Design review of a minibinder against DNA G:T-mismatch repair endonuclease

The target is the DNA G:T-mismatch repair endonuclease from Pseudomonadota.

Target sequence: MATKGVLRDRARGMRKQPSQAERALWDSLRANKLGAKFRRQHPVAPYIADFACVEARLIVEIDGRSHDNAEQVHYDEARTKALAESGWRVLRVRDDDVLAAPQTVIAKITQALHP

Starting binder sequence: NEEEIEILELILEIIKEQFEFAAEIYEELQEEYGDDDEDEILRMLYRFIRFLQKKYRYYWLLLRREEEEEERQ

Predicted starting complex, target first:
């Protein structure tokens, strides 16, 4: 009689949940800890940014190690170009660096906030 | 093929407009209720916005394929 619980767990797995790296980085960014207000999962039409500081026009995104085909790469490049044309700067950090070297990631974000 | 490209461009524009409208509401509600990740209405609206992003990507890829076919002809 685990069928009902298994189906509910599968439904939750289908919804996007913040990764360990996303949660760890948010703990460093939230509550103005770096002297700037960041928002999580911020819409910038038609895209959703992992983290955004509106005042600095800075988006911070966590990159995983995924296997992308050429169409996905072209879409991601178009997305980056579109965000740049809207006045956003995009800083990408690796999820393994967020977990293994958080102070290095925070230093990169702090430097990006004050170019 | 030109007519298909024009239709796909219109679809993308419509999806982007829907996204903008839904995002505006989301941001207003988020400001009222703070960063409460457990608010069910905010989660439902966020899921809808994510759905629109996925649809935008889907039709963006279709448009690119149509444009590449047009260039080969």
């Amino acid at each position: 009689m685990a069928t009902k619980g298994v189906l509910r767990d599968r439904a939750r797995g289908m919804r996007k949940q913040p990764s360990q790296a996303e949660r760890a980085l948010w703990d460093s960014l939230r509550a103005n800890k770096l002297g700037a207000k960041f928002r999580r999962q911020h819409p910038v039409a038609p895209y959703i940014a992992d983290f955004a500081c509106v005042e600095a026009r800075l988006i911070v995104e966590i990159d995983g190690r995924s296997h992308d085909n050429a169409e996905q790469v072209h879409y991601d490049e178009a997305r980056t170009k579109a965000l740049a044309e809207s006045g956003w700067r995009v800083l990408r950090v690796r999820d393994d660096d967020v977990l293994a070297a958080p102070q290095t990631v925070i230093a990169k974000i702090t430097q990006a906030l004050h170019p | 093929n030109e007519e298909e490209i024009e239709i796909l461009e219109l679809i993308l524009e419509i999806i982007k407009e829907q996204f903008e409208f839904a995002a505006e509401i989301y941001e207003e509600l988020q400001e009222e209720y703070g960063d409460d990740d457990e608010d069910e209405i905010l989660r439902m609206l966020y899921r809808f916005i994510r759905f629109l992003q996925k649809k935008y990507r889907y039709y963006w890829l279709l448009l690119r394929r149509e444009e590449e076919e047009e260039e080969r002809q």

All structures here, and the effects of all replacements, are computed predictions rather than measurements.

Round 1. K16→R and E20→Q change the binder's first helix, where K16 rests against target A45 and P46, and E20 against A45. The prediction: essentially no change in binding, so the starting design remains the baseline. R16 keeps the P46 contact and hydrogen-bonds to the A45 backbone, while Q20 still meets A45. The added hydrogen bond brings no evident benefit in this pairing.

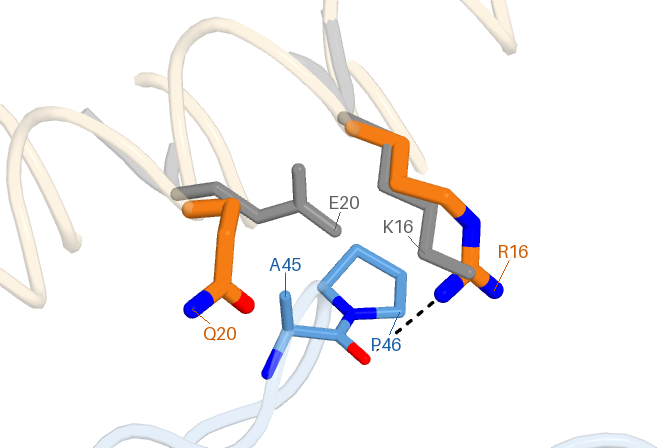
K16→R and E20→Q beside target A45 and P46, with old side chains in gray, new ones in orange and target residues in blue. These views use one predicted model apiece and draw its polar contacts as dashes; the text counts only contacts that most of the models share.

Round 2. The change is Q53→L with L61→H, in the second helix. Q53 lies against target Y47 and I48 and hydrogen-bonds to the I48 backbone; L61 touches target E71. The predicted effect on the binder's hold: far looser. L53 keeps both neighbors but cannot form the hydrogen bond, and H61 meets target E71 and Y75. Leaving a backbone group without its partner may be costly, though the histidine could share the blame.

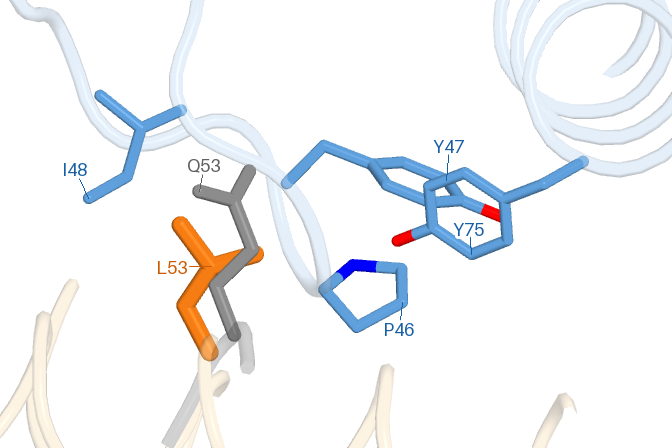
Q53→L among target P46, Y47, I48 and Y75.

Round 3. R57→I and R65→I replace second-helix arginines that respectively lean on target Y75 and form a salt bridge with target E71. With both, the modelled complex seems much more loosely bound. The binder cannot be placed reliably, so its new contacts are unknown. Isoleucine lacks arginine's reach and charge, which could matter at either site.

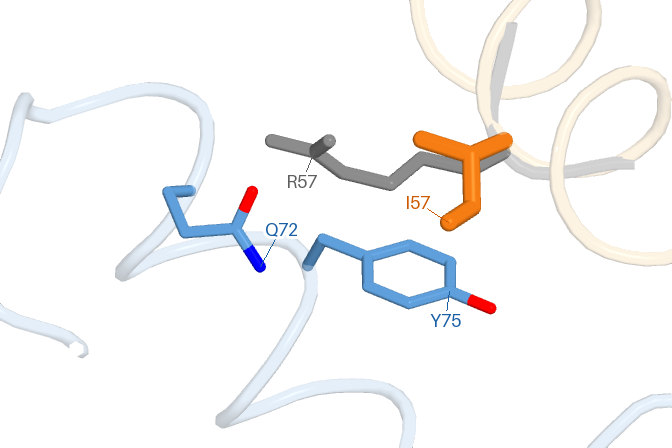
R57→I near target Q72 and Y75.

Round 4. F19→Y accompanies Q53→F. F19, in the first helix, spans target P43 and A45 through I48, while Q53 bonds to the I48 backbone. Predicted binding goes down sharply, and no dependable arrangement of the complex emerges. Tyrosine may put a hydroxyl into largely nonpolar surroundings, and phenylalanine at 53 offers bulk where there was a hydrogen bond; either could be responsible.

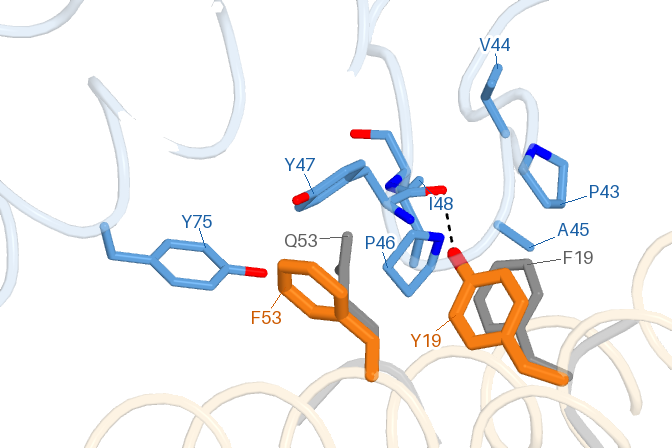
F19→Y and Q53→F with target P43 through I48 and Y75.

Round 5. Y56→M and R65→N alter the second helix, where Y56 sits against target P46 and R65 pairs with target E71. Their computed effect on binding, judged against the baseline, is a large reduction. The binder's position becomes uncertain. Both rounds that remove R65 fare badly, suggesting that its salt bridge matters, but losing an aromatic ring against proline is also a plausible cause.

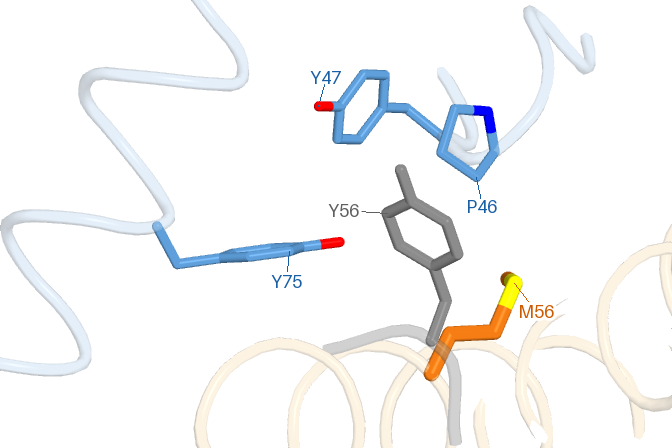
Y56→M beside target P46, Y47 and Y75.

Round 6. L61→H comes with R64→N. L61 touches target E71, and R64, a turn further along the second helix, lies against target H74 and hydrogen-bonds to it. The prediction: a worse binder. H61 again meets target E71 and Y75, while the shorter N64 only grazes H74. The histidine is shared with round 2 and is therefore suspect, although reduced contact with H74 may contribute.

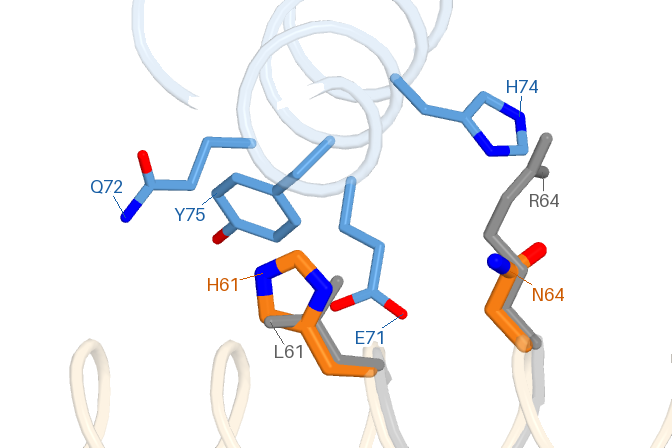
L61→H and R64→N with target E71, Q72, H74 and Y75.

Round 7. The change is F19→A with R64→L, replacing the ring over target P43 and A45 through I48, and the arginine bonded to target H74. The expected effect on the binder's hold: neither tighter nor looser. A19 reaches only target P46, and L64 touches target E71 and H74. Elsewhere, binder I49 gains contact with target P43, and binder R47 approaches the like-charged target R15. The new packing may compensate for the losses, but neither the ring nor the H74 hydrogen bond appears indispensable.

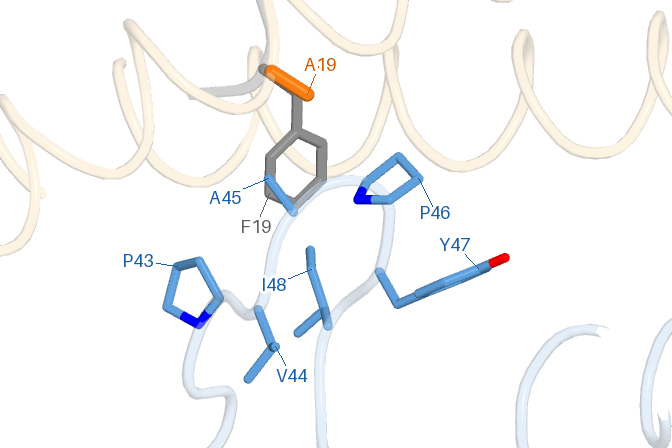
F19→A against the target stretch from P43 to I48.

Round 8. E20→Q and Q30→H both fall in the first helix, where E20 touches target A45 and Q30 has no consistent partner. With these, the modelled complex seems about as tightly bound. Q20 retains A45, and H30 finds no lasting contact. Together with round 1, this suggests that position 20 does not need a negative charge.

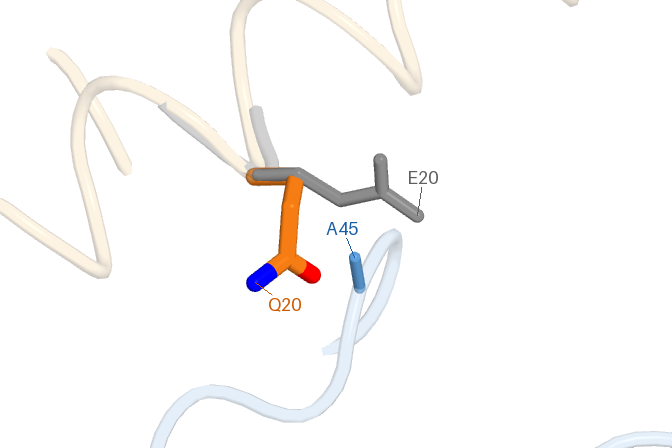
E20→Q next to target A45.

Round 9. D37→E and R47→K each preserve charge. D37, in the binder's loop, forms a salt bridge with target R40, while R47, in the second helix, just brushes target R15. Predicted binding stays put. E37 maintains the bridge and K47 has no persistent contact, so the loop seems able to accommodate a longer acid.

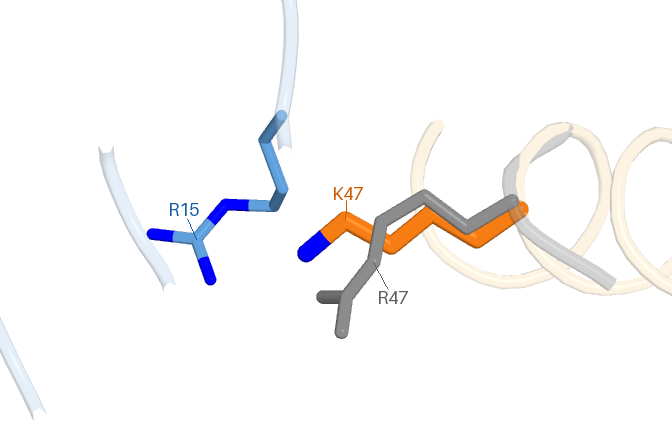
R47→K near target R15.

Round 10. F19→Y is paired with D37→P, changing the ring on the target patch around P46 and the acid that meets target R40. Relative to the baseline, the predicted effect on binding is a large reduction. The complex is too uncertain for contacts to be read. Proline cannot make the salt bridge and may distort the loop. Yet tyrosine at 19 now features in two steep losses while alanine is tolerated, hinting that added size or polarity there is worse than trimming.

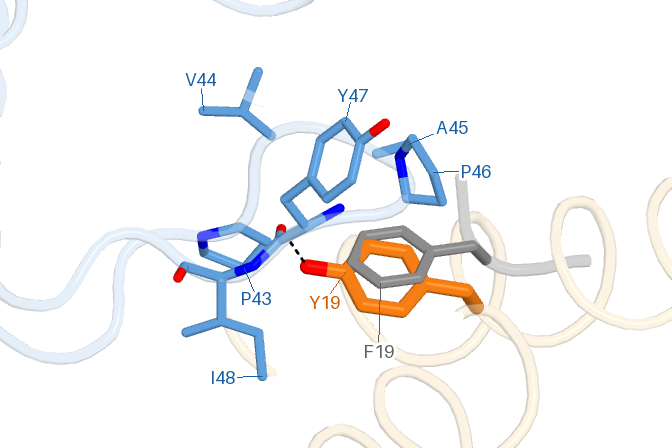
F19→Y against target P43 through I48.

Round 11. Y26→F and Y56→R replace tyrosines that rest on target prolines, P43 for Y26 in the first helix and P46 for Y56 in the second. The prediction: a far worse binder, with no trustworthy placement. F26 keeps its ring, whereas R56 trades a ring for a charge. Alongside round 5, this points to an aromatic preference at 56, though neither round isolates it.

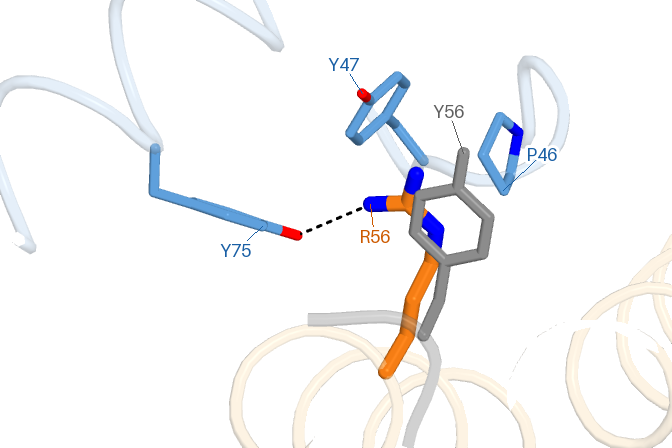
Y56→R beside target P46, Y47 and Y75.

Round 12. The change is E27→N with R64→I. E27, in the first helix, skims target H42 and P43, and R64 bonds to target H74. The predicted effect on the binder's hold: much the same. N27 remains marginal, and I64 lies against H74 without a hydrogen bond. As with leucine in round 7, nonpolar contact seems sufficient at 64, something asparagine scarcely supplies in round 6.

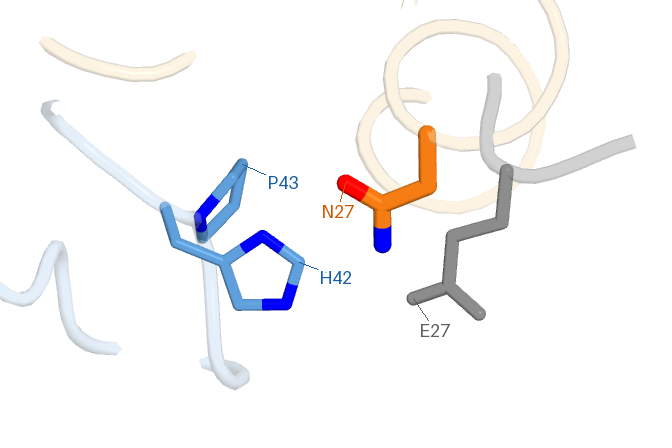
E27→N near target H42 and P43.

Round 13. Q53→E and Y56→W change the residue bonded to the target I48 backbone and the ring on target P46. With both, the modelled complex seems more tightly bound, and this design becomes the baseline. E53 preserves the backbone bond and the contacts with target Y47 and I48. W56 keeps P46, reaches target Y75 and hydrogen-bonds to Y47. The larger ring may help by bridging the target's loop and helix, and glutamate may accept the backbone hydrogen bond more strongly, but the two effects are not separated.

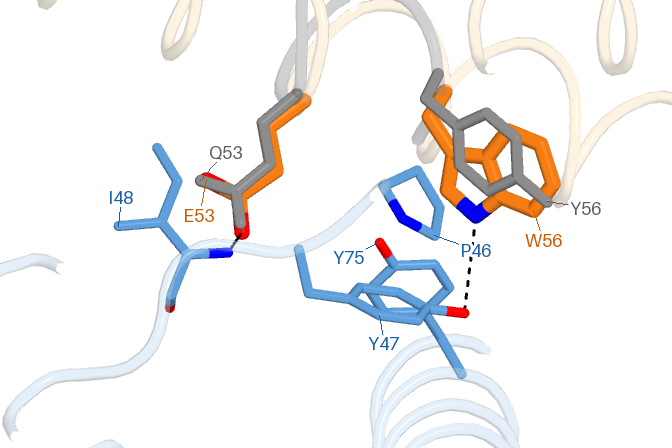
Q53→E and Y56→W among target P46, Y47, I48 and Y75.

Round 14. D35→N changes a binder loop residue with no regular partner, and L61→R replaces the leucine on target E71. Predicted binding goes down. N35 remains unengaged, while R61 keeps E71 and hydrogen-bonds to target Q72. Binder I49 gains target P43, but binder Y26 loses it, and binder Y46 loses its packing and hydrogen bond with target Q41. These distant losses may outweigh the new bond.

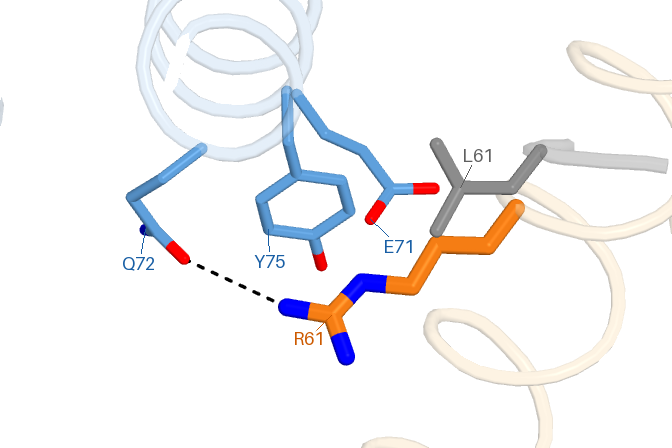
L61→R with target E71, Q72 and Y75.

Round 15. E27→L replaces the glutamate at the edge of target H42 and P43, and W56→Y reverts the tryptophan that meets target P46, Y47 and Y75. Judged against the baseline, the computed effect on binding is neutral, so E27 and W56 stay. L27 settles against H42 and P43, and Y56 touches P46 and Y47. Either leucine offsets the loss of tryptophan, or E53 accounts for much of the gain in round 13; the contacts do not settle which.

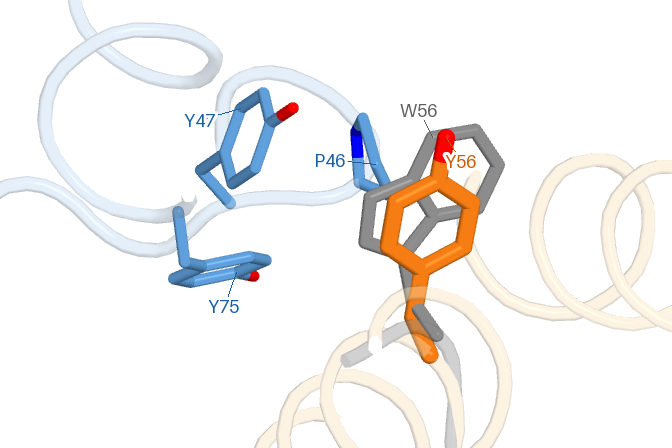
W56→Y beside target P46, Y47 and Y75.

Round 16. Y46→M and R57→K alter the second helix, where Y46 touches target Q41 and I48 and hydrogen-bonds to Q41, and R57 leans on target Y75. The prediction: a better binder, and both replacements are kept. M46 touches only Q41, and binder R50 now supplies a hydrogen bond to that residue. K57 retains Y75 and adds a hydrogen bond to target Q72. The gain may come from this rearranged bonding, but cannot be assigned to either replacement alone.

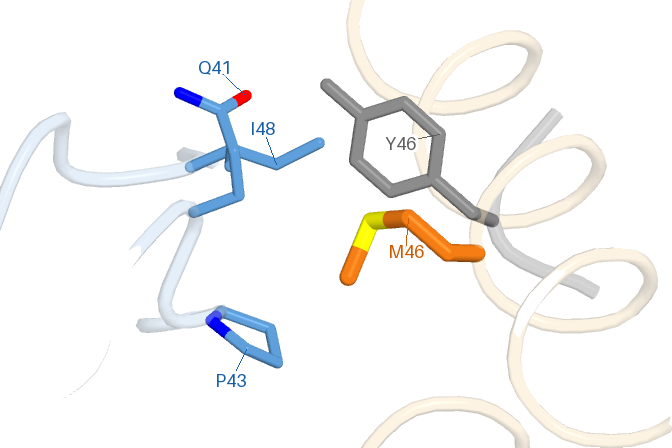
Y46→M with target Q41, P43 and I48.

The best design overall carries Y46→M, Q53→E, Y56→W and R57→K, and is predicted to bind better than the start, with a confidently modelled interface.

Final binder sequence: NEEEIEILELILEIIKEQFEFAAEIYEELQEEYGDDDEDEILRMLMRFIRFLEKKWKYYWLLLRREEEEEERQ

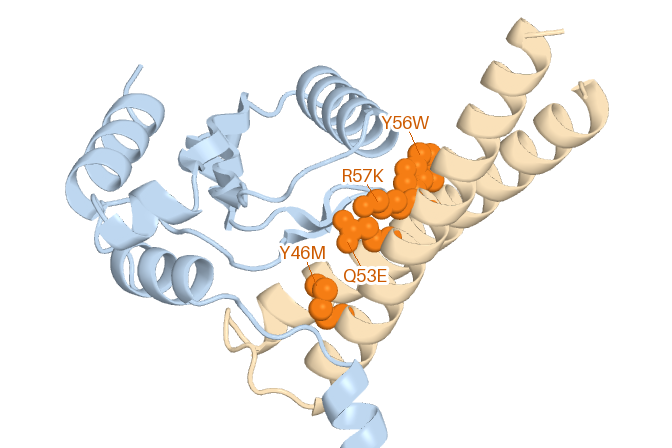
The whole final complex, with the target in pale blue, the binder in pale orange and side chains that differ from the start as orange spheres.

The predictions favor a binder that covers the target's largely nonpolar P43 to I48 stretch and continues along its helix from E71 to A78. At binder position 53 they favor a hydrogen-bonding partner for the target I48 backbone, glutamate or glutamine. At 56 they favor an aromatic ring, tryptophan or tyrosine, against target P46; the W56 hydrogen bond to target Y47 is absent from the final model, so it seems optional. Position 57 suits a long, positive side chain over target Y75, with lysine there and methionine at 46 the preferred combination.

Further along, the favored designs keep binder L61 and R65 against target E71. Binder W60 covers target H74, Y75 and A78, while binder A23 meets target P43 and binder I49 and R50 meet target I48, though no replacement tests these. Binder positions 16, 20, 27, 30 and 47 look tolerant of the changes tried, 64 accepts leucine or isoleucine, and 19 accepts alanine despite phenylalanine's broad footprint.

The predictions disfavor designs with tyrosine at binder position 19, proline at 37, nonpolar residues at 53, nonaromatic residues at 56, isoleucine at 57, histidine or arginine at 61, or no positive charge at 65. Each of these cautions rests on paired replacements, and those that recur with different partners, at 19, 53, 56, 61 and 65, are the best supported.